# Refining a minibinder against a CBS domain protein

The target is a CBS domain-containing protein from Myxococcota, and the sequence used here may represent just one of its domains.

Target sequence: MPLVRDIMNPKLLYIRDGDRLGLARRQILRFGVTAVPVLDEGHRPVGVVSLRDLADEEDQIKVSVPVATVRADIDVQQGAKELAVTGHHHLVVVDDKGVAVGMVSSIDFVRALVGVEVTHPEQFDDF

Starting minibinder, 67 residues: MSKYEEALELIEKVKKVASPKMRRIVEEIEEQMKKRGDLSDEELAIIVDGLEEILEFYRLRRKLEQQ

The two are predicted to dock like this:
Amino acid sequence: MPLVRDIMNPKLLYIRDGDRLGLARRQILRFGVTAVPVLDEGHRPVGVVSLRDLADEEDQIKVSVPVATVRADIDVQQGAKELAVTGHHHLVVVDDKGVAVGMVSSIDFVRALVGVEVTHPEQFDDF
Amino acid sequence: MSKYEEALELIEKVKKVASPKMRRIVEEIEEQMKKRGDLSDEELAIIVDGLEEILEFYRLRRKLEQQ
Repeated sequence: MPLVRDIMNPKLLYIRDGDRLGLARRQILRFGVTAVPVLDEGHRPVGVVSLRDLADEEDQIKVSVPVATVRADIDVQQGAKELAVTGHHHLVVVDDKGVAVGMVSSIDFVRALVGVEVTHPEQFDDF
Repeated sequence: MSKYEEALELIEKVKKVASPKMRRIVEEIEEQMKKRGDLSDEELAIIVDGLEEILEFYRLRRKLEQQ
């Protein structure tokens, strides 16, 4: 059974806690990602900025909390169940110390479940 | 309507709006779904959720580009 770390995108785009949230907007729109985690000084997730957050038409970008995470060492079926419980389309992947090591989305789980190879480009692409 | 049928309808919607790259990905997903025959309702719900994410991405990106 594949593990979450086997399907995640390990090239994590992120912003630091305290960064201007416009950096997350730029990453989402420029690189075609659906969400960007906000990390603290220990590289632990403290929030997420998502495409939906940008589209809510508020004057300021909102950070979603609590952050939805998943362990890198759980199997894909368990990871997909955890994603479904959150009502989100993405999870920040963490190691056993809670450090962010990647990102996984609903489509990554779909590809893994149907037996389609999950690949992430060396550079980010638009959908 | 079954979850399998719901997923097929979502795939057709994605094909209408998606980039060529994403269109090929969902075509591959469709092909494997038809081969599998053994997908549980839980697995199909995950597939539906992922396809809805793709549609939401294109809708929201288009909305932001029109601003």

The site includes a largely hydrophobic surface around target A80, I107, V110, L113 and V114, and another around target L29, L51 and L54. Target R52 and R111 add positive charge, and F127 ends the target chain. The binder meets the site mainly through its second and third helices.

All structures and outcomes here are computed, so each verdict on binding describes a predicted interface that no experiment has tested. Each round edits the parent sequence, meaning the best design so far, and is judged against it. Edits are always made in the binder.

## Round 1: Q67K

Q67K is predicted to be harmless. The glutamine at the binder's C-terminus has no lasting contact with the target, and lysine only grazes target E58. Elsewhere, binder K21 gains a salt bridge to target D126, with no net benefit. The parent sequence is unchanged.

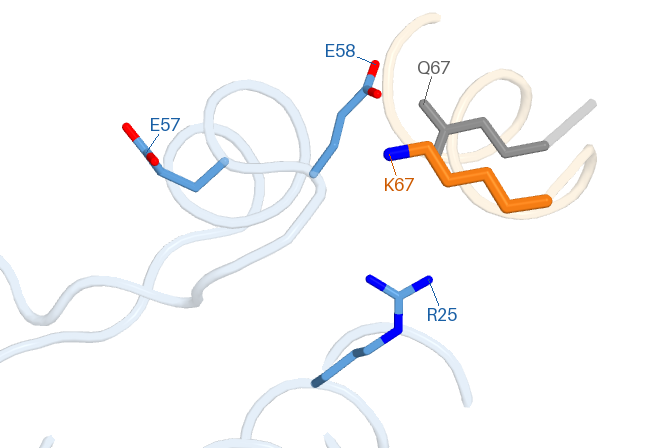
Q67K near target R25, E57 and E58, with the old side chain in gray, the new one in orange and target residues in blue. In every panel, a dashed line is a polar contact in that particular model; the text goes by what most predictions agree on, which may be fewer bonds.

## Round 2: E28N+R36A

The calculation strongly disfavors E28N+R36A, and the pair is dropped. In helix 2, asparagine rests against target V116 as glutamate does. In the following loop, alanine cannot replace the hydrogen bond from binder R36 to the backbone of target L113. That loss is the likelier cause, although the two edits are not separated.

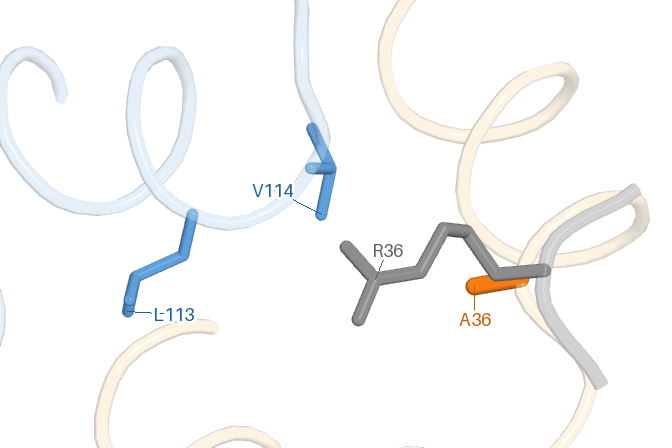
R36A beside target L113 and V114.

## Round 3: Q32L+E43S

With Q32L+E43S, the design is predicted to bind more weakly, so neither edit is kept. Leucine in helix 2 preserves the glutamine's contacts with target V114 and V116. In helix 3, serine gives up the glutamate's hydrogen bond to target Q77 and only brushes target L113. The missing bond may matter, but either edit could be responsible.

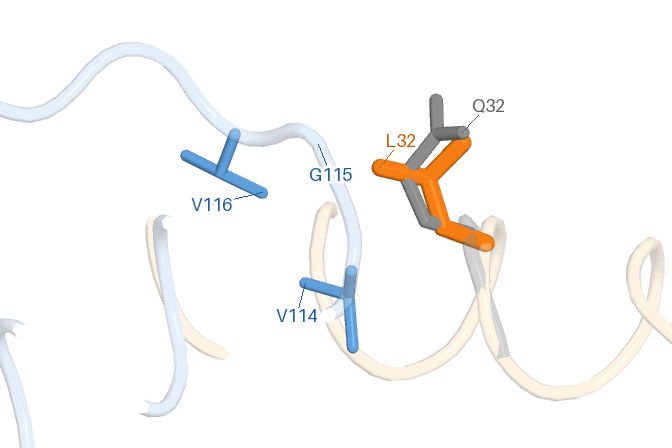
Q32L with target V114, G115 and V116.

## Round 4: Y58F

Y58F makes little difference to predicted binding and is not adopted. Removing the hydroxyl from this helix 3 ring ends its contact with target F127, while binder F57 picks up target T34. The tyrosine's contact appears dispensable or easily offset.

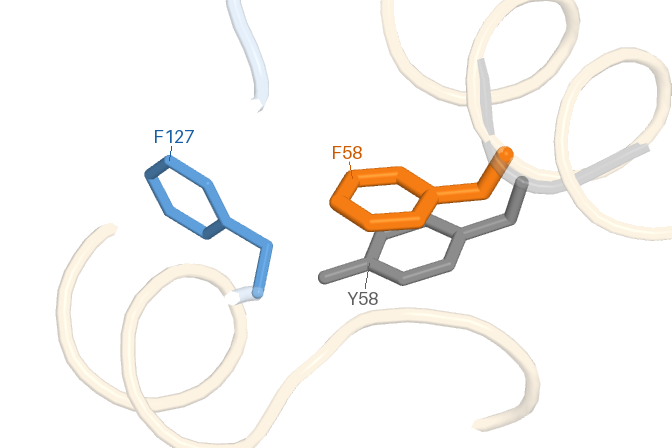
Y58F and target F127.

## Round 5: R61L

R61L is predicted to be harmful and is discarded. The helix 3 arginine lightly touches target L29, whereas leucine settles against target F127. Binder F57 gains target T34, but binder M22 loses target F127 and binder L64 loses target L54. The new hydrophobic contact may cost more in its surroundings than it returns.

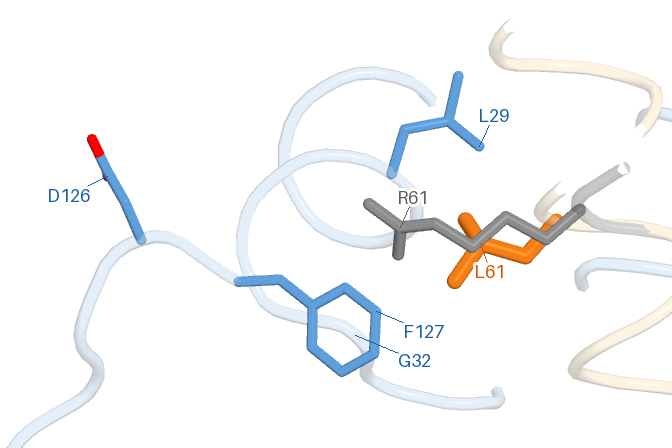
R61L among target L29, G32, D126 and F127.

## Round 6: Q32L+E56A

A design carrying Q32L+E56A is predicted to bind much more weakly, and the parent sequence stands. Binder L32 keeps target V114 and V116 and adds G115. Alanine in helix 3 removes the salt bridge from binder E56 to target R52, and binder F57 slips away from target G32. Losing the charge pair is a plausible cause, but Q32L appears in both this round and round 3 and may share the blame.

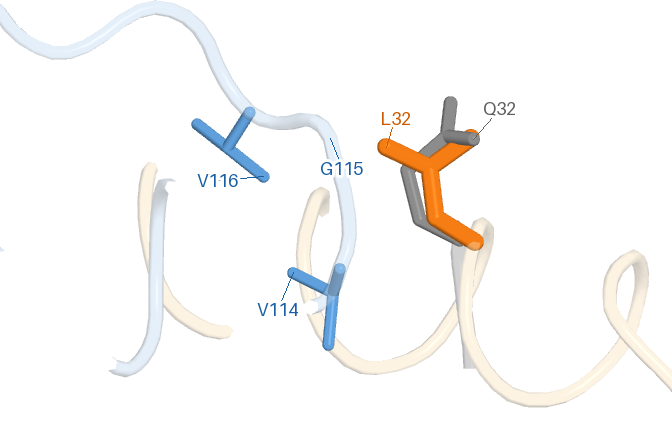
Q32L alongside target V114, G115 and V116.

## Round 7: G50A

The calculation is indifferent to G50A, which is left behind. Glycine in helix 3 skims target S106 and V110, and the added methyl group sits against S106. Other binder residues gain contacts with target I107, H89 and T34 while losing some with K81, A80 and V114, so the changes may cancel.

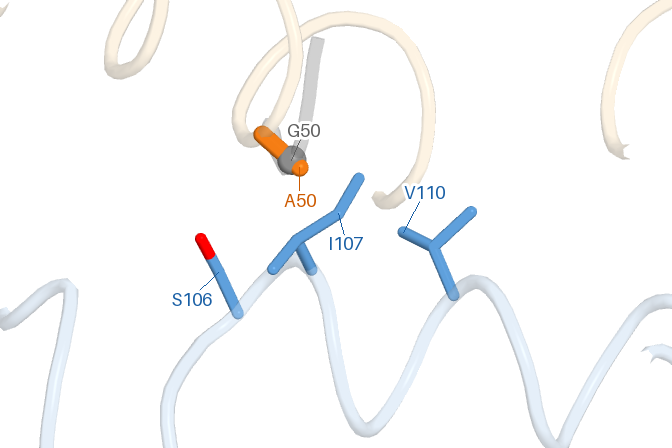
G50A facing target S106, I107 and V110.

## Round 8: I46F

I46F is predicted to be helpful and enters the parent sequence. Isoleucine at this helix 3 position contacts target A80 and L113. Phenylalanine retains A80 and reaches target L83, F109 and V110, while binder E43 and I47 take over contact with target L113.

The larger ring probably fills this hydrophobic patch more completely. That apparently outweighs the contacts lost between binder E42 and target K81 and between binder I47 and target V114.

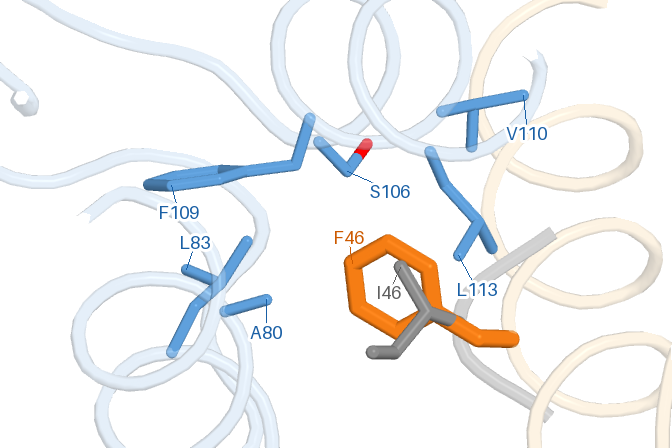
I46F with target A80, L83, S106, F109, V110 and L113.

## Round 9: K63A

K63A is predicted to be harmless but brings no advantage, so it is not retained. The helix 3 lysine only grazes target A55, and alanine has no persistent partner. Contacts shift elsewhere, with binder L64 gaining target R25 and L51, for example, but position 63 itself seems peripheral.

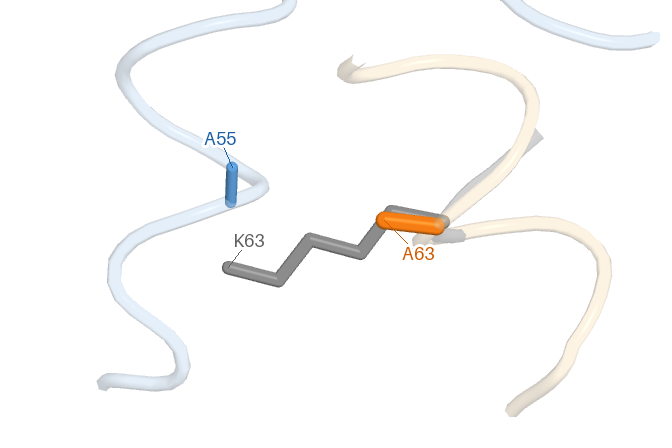
K63A near target A55.

## Round 10: I25V

The calculation disfavors I25V, and isoleucine stays. Both side chains lie against target R111 from helix 2. With valine, however, binder S19 and K21 lose their hydrogen bonds to the backbone of target F127 and D125, respectively, and binder I54 loses target F127. The extra carbon of isoleucine may help keep the binder seated against the target's tail.

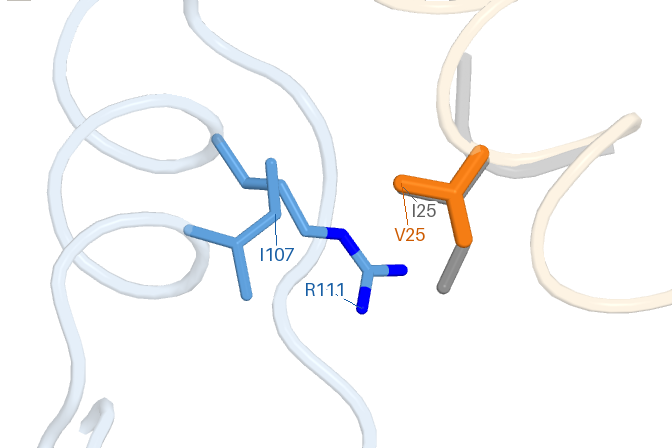
I25V beside target I107 and R111.

## Round 11: L64T+Q67N

L64T+Q67N is predicted to be very harmful and is rejected. Near the end of helix 3, binder L64 spans target L29 and L54, whereas the smaller, more polar threonine reaches only L29. Binder position 67 merely trades a glancing contact with target R25 for one with D56.

The salt bridge from binder E56 to target R52 also disappears, and contacts with the target's tail rearrange. Reduced hydrophobic coverage at position 64 is a reasonable explanation, though neither edit is tested alone.

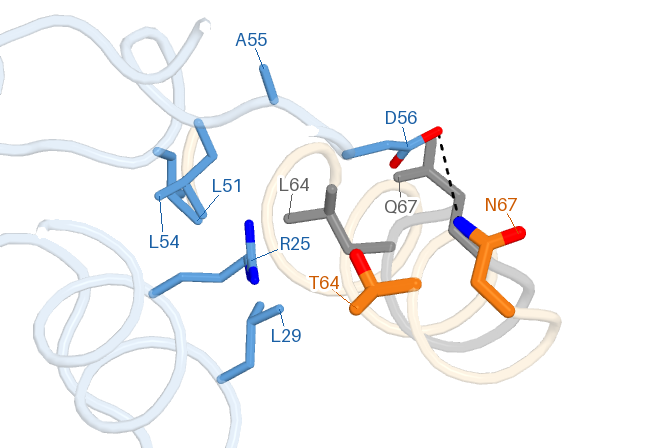
L64T+Q67N with target R25, L29, L51, L54, A55 and D56.

## Round 12: K21Y+G50S

With K21Y+G50S, the design is predicted to bind more tightly, and both edits join I46F in the parent sequence. In helix 2, binder K21 contacts target D126 and hydrogen bonds to the backbone of D125. Tyrosine instead bonds to the backbone of target T119 and lies against P121 and F127, a mixed setting suited to a ring with a polar tip.

Serine at binder position 50 turns a faint contact with target S106 into a hydrogen bond. Further bonds link binder D49 to target H89 and binder S19 to the backbone of target D126. Either edit, or both, could supply the gain.

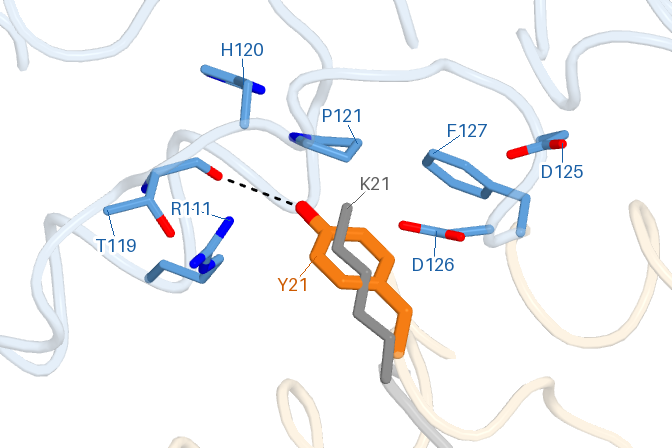
K21Y amid target T119, P121, D125, D126 and F127.

## Round 13: K63R

Predicted binding is essentially unchanged by K63R, and lysine remains. Both residues just brush target A55, and binder L64 loses its contact with that residue at no evident cost. As in round 9, the side chain at position 63 seems to matter little.

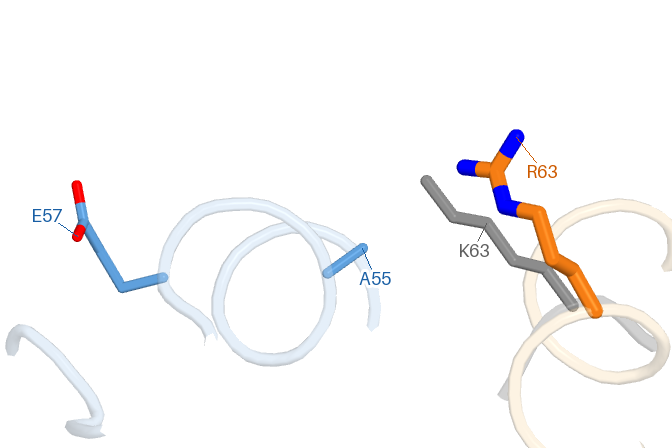
K63R near target A55 and E57.

## Round 14: V14I+I54T

V14I+I54T is neither favored nor disfavored by the calculation and is not carried forward. Position 14, in helix 1, does not engage the target with either residue. In helix 3, threonine loosens the isoleucine's contact with target I107, and binder S19 and M22 lose contacts with the target's tail. The contacts do not explain why these losses are tolerated.

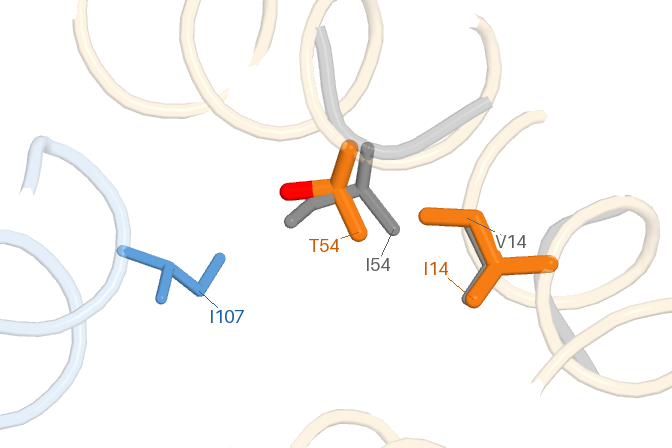
V14I+I54T, shown with target I107.

## Round 15: R36Y

The R36Y variant is predicted to bind more weakly and is set aside. Tyrosine in this loop only skims target V114 and fails to reproduce the arginine's hydrogen bond to the backbone of target L113. Together with round 2, this suggests that a long, flexible hydrogen bond donor suits the end of this target helix.

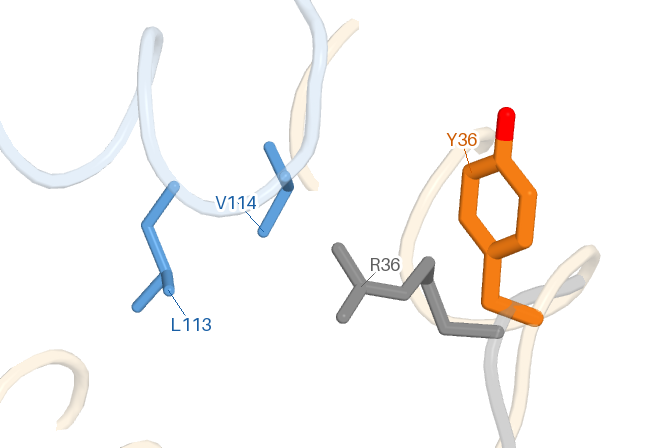
R36Y next to target L113 and V114.

## Round 16: Y21L

Y21L is predicted to be harmless, and the parent sequence keeps its tyrosine. Leucine loses the bond to the backbone of target T119 and makes only light contact with target P121 and F127. The tyrosine's particular interactions therefore seem unnecessary. This does not prove that G50S drives the gain in round 12, since either replacement for lysine might help.

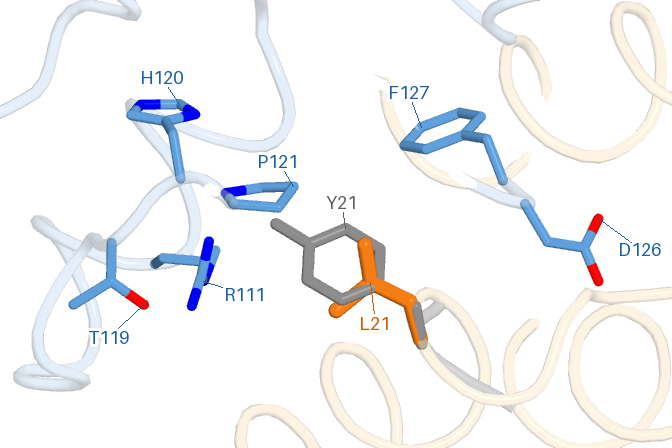
Y21L with target T119, H120, P121 and F127.

## Round 17: I54T+Y58M+E65L

The calculation favors I54T+Y58M+E65L, and all three helix 3 edits pass into the parent sequence. Binder T54 only grazes target H89 and I107, where isoleucine sits firmly against I107, and binder M58 gives up the tyrosine's contact with target F127. Binder L65 meets target L29, whereas the glutamate has no regular partner.

Elsewhere, binder F46 exchanges target S106 for A84 and binder F57 gains target R52 and H89, while binder D49 and S50 lose their hydrogen bonds to the target. Better hydrophobic packing may account for the improvement, but no single edit can be credited.

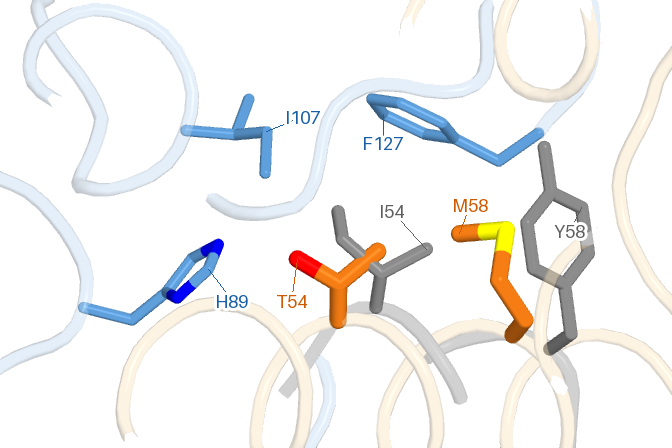
I54T+Y58M with target H89, I107 and F127.

## Round 18: I25E

I25E is predicted to be harmful and is not kept. Glutamate maintains contact with target R111 and even forms a salt bridge to it. It also brings negative charge close to target D108, and binder I29 loses target V114. Repulsion and the cost of stripping water from a charged group may outweigh the bridge. With round 10, this suggests that both size and hydrophobicity matter here.

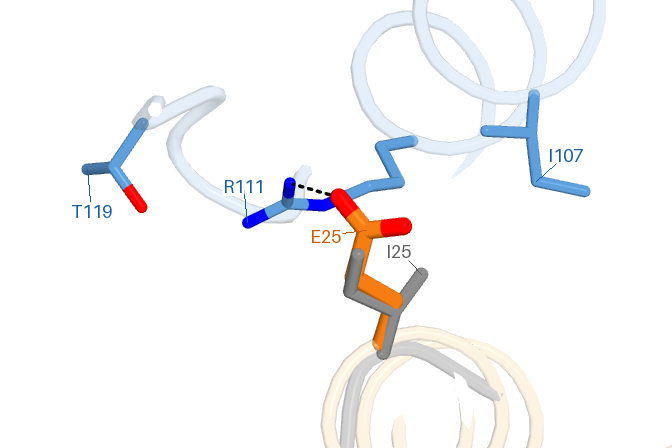
I25E among target I107, R111 and T119.

## Round 19: D49N

D49N leaves predicted binding about where it is and is not adopted. Neither residue at this helix 3 position holds a contact with the target in the current setting. Binder S50 regains its hydrogen bond to target S106 while binder L60 loses target L51, perhaps an even trade.

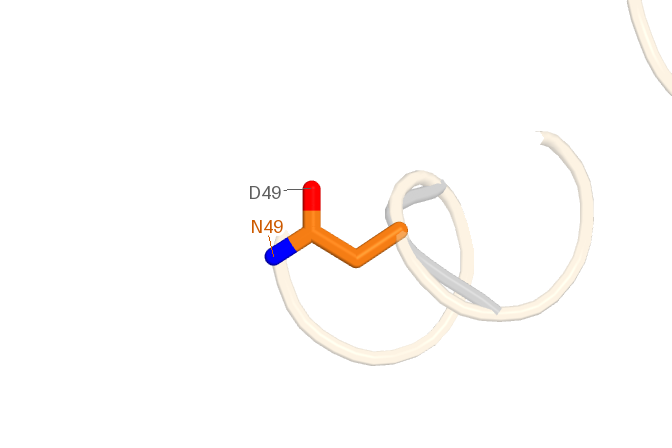
D49N, with no target residue near enough to be drawn.

## The resulting design

The best design comes from round 17 and carries K21Y+I46F+G50S+I54T+Y58M+E65L. It is predicted to bind much more tightly than the starting minibinder, and its interface is modelled with confidence.

Final sequence: MSKYEEALELIEKVKKVASPYMRRIVEEIEEQMKKRGDLSDEELAFIVDSLEETLEFMRLRRKLLQQ

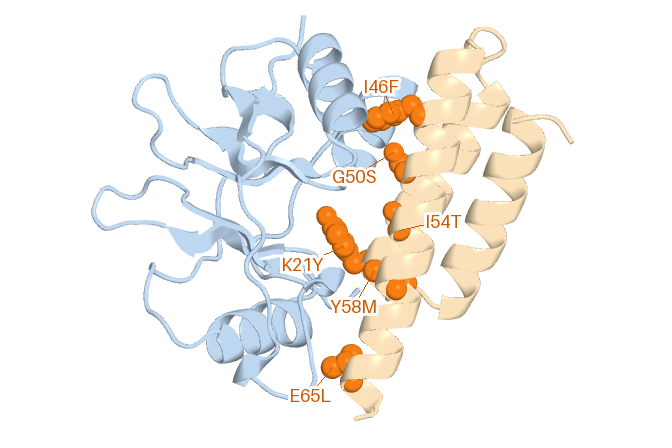
The final complex, with the target in pale blue, the binder in pale orange and side chains that differ from the start as orange spheres.

## What this target wants from a binder

The predictions favor extensive hydrophobic contact along helix 3. The clearest evidence is for a large aromatic side chain at binder position 46, which ends up against target A80, L83, A84, F109 and V110. Farther along, binder F57 and L60 meet target L51 and R52, while binder R61, L64 and L65 gather around target L29. Arginine is preferred to leucine at position 61 and, in the final model, bonds to the backbone of target L29. In helix 2, isoleucine is the favored residue of those tried at position 25, and binder I29, never edited, spans target I107, V110, R111 and V114.

Among polar contacts, the predictions support keeping binder R36 at the backbone of target L113 and, less directly, binder E56 opposite target R52. Tyrosine or leucine serves at binder position 21, and small residues fit at 50, although the gains involving these positions and 54, 58 and 65 come only from combined edits. Binder positions 49, 63 and 67 tolerate the single edits tried.

The calculations argue against shortening I25 or making it acidic, removing the backbone bond of R36, and probably placing a small polar residue at 64. They also caution against judging an edit by one new contact, since a salt bridge or hydrophobic contact can appear while the predicted interface as a whole gets worse.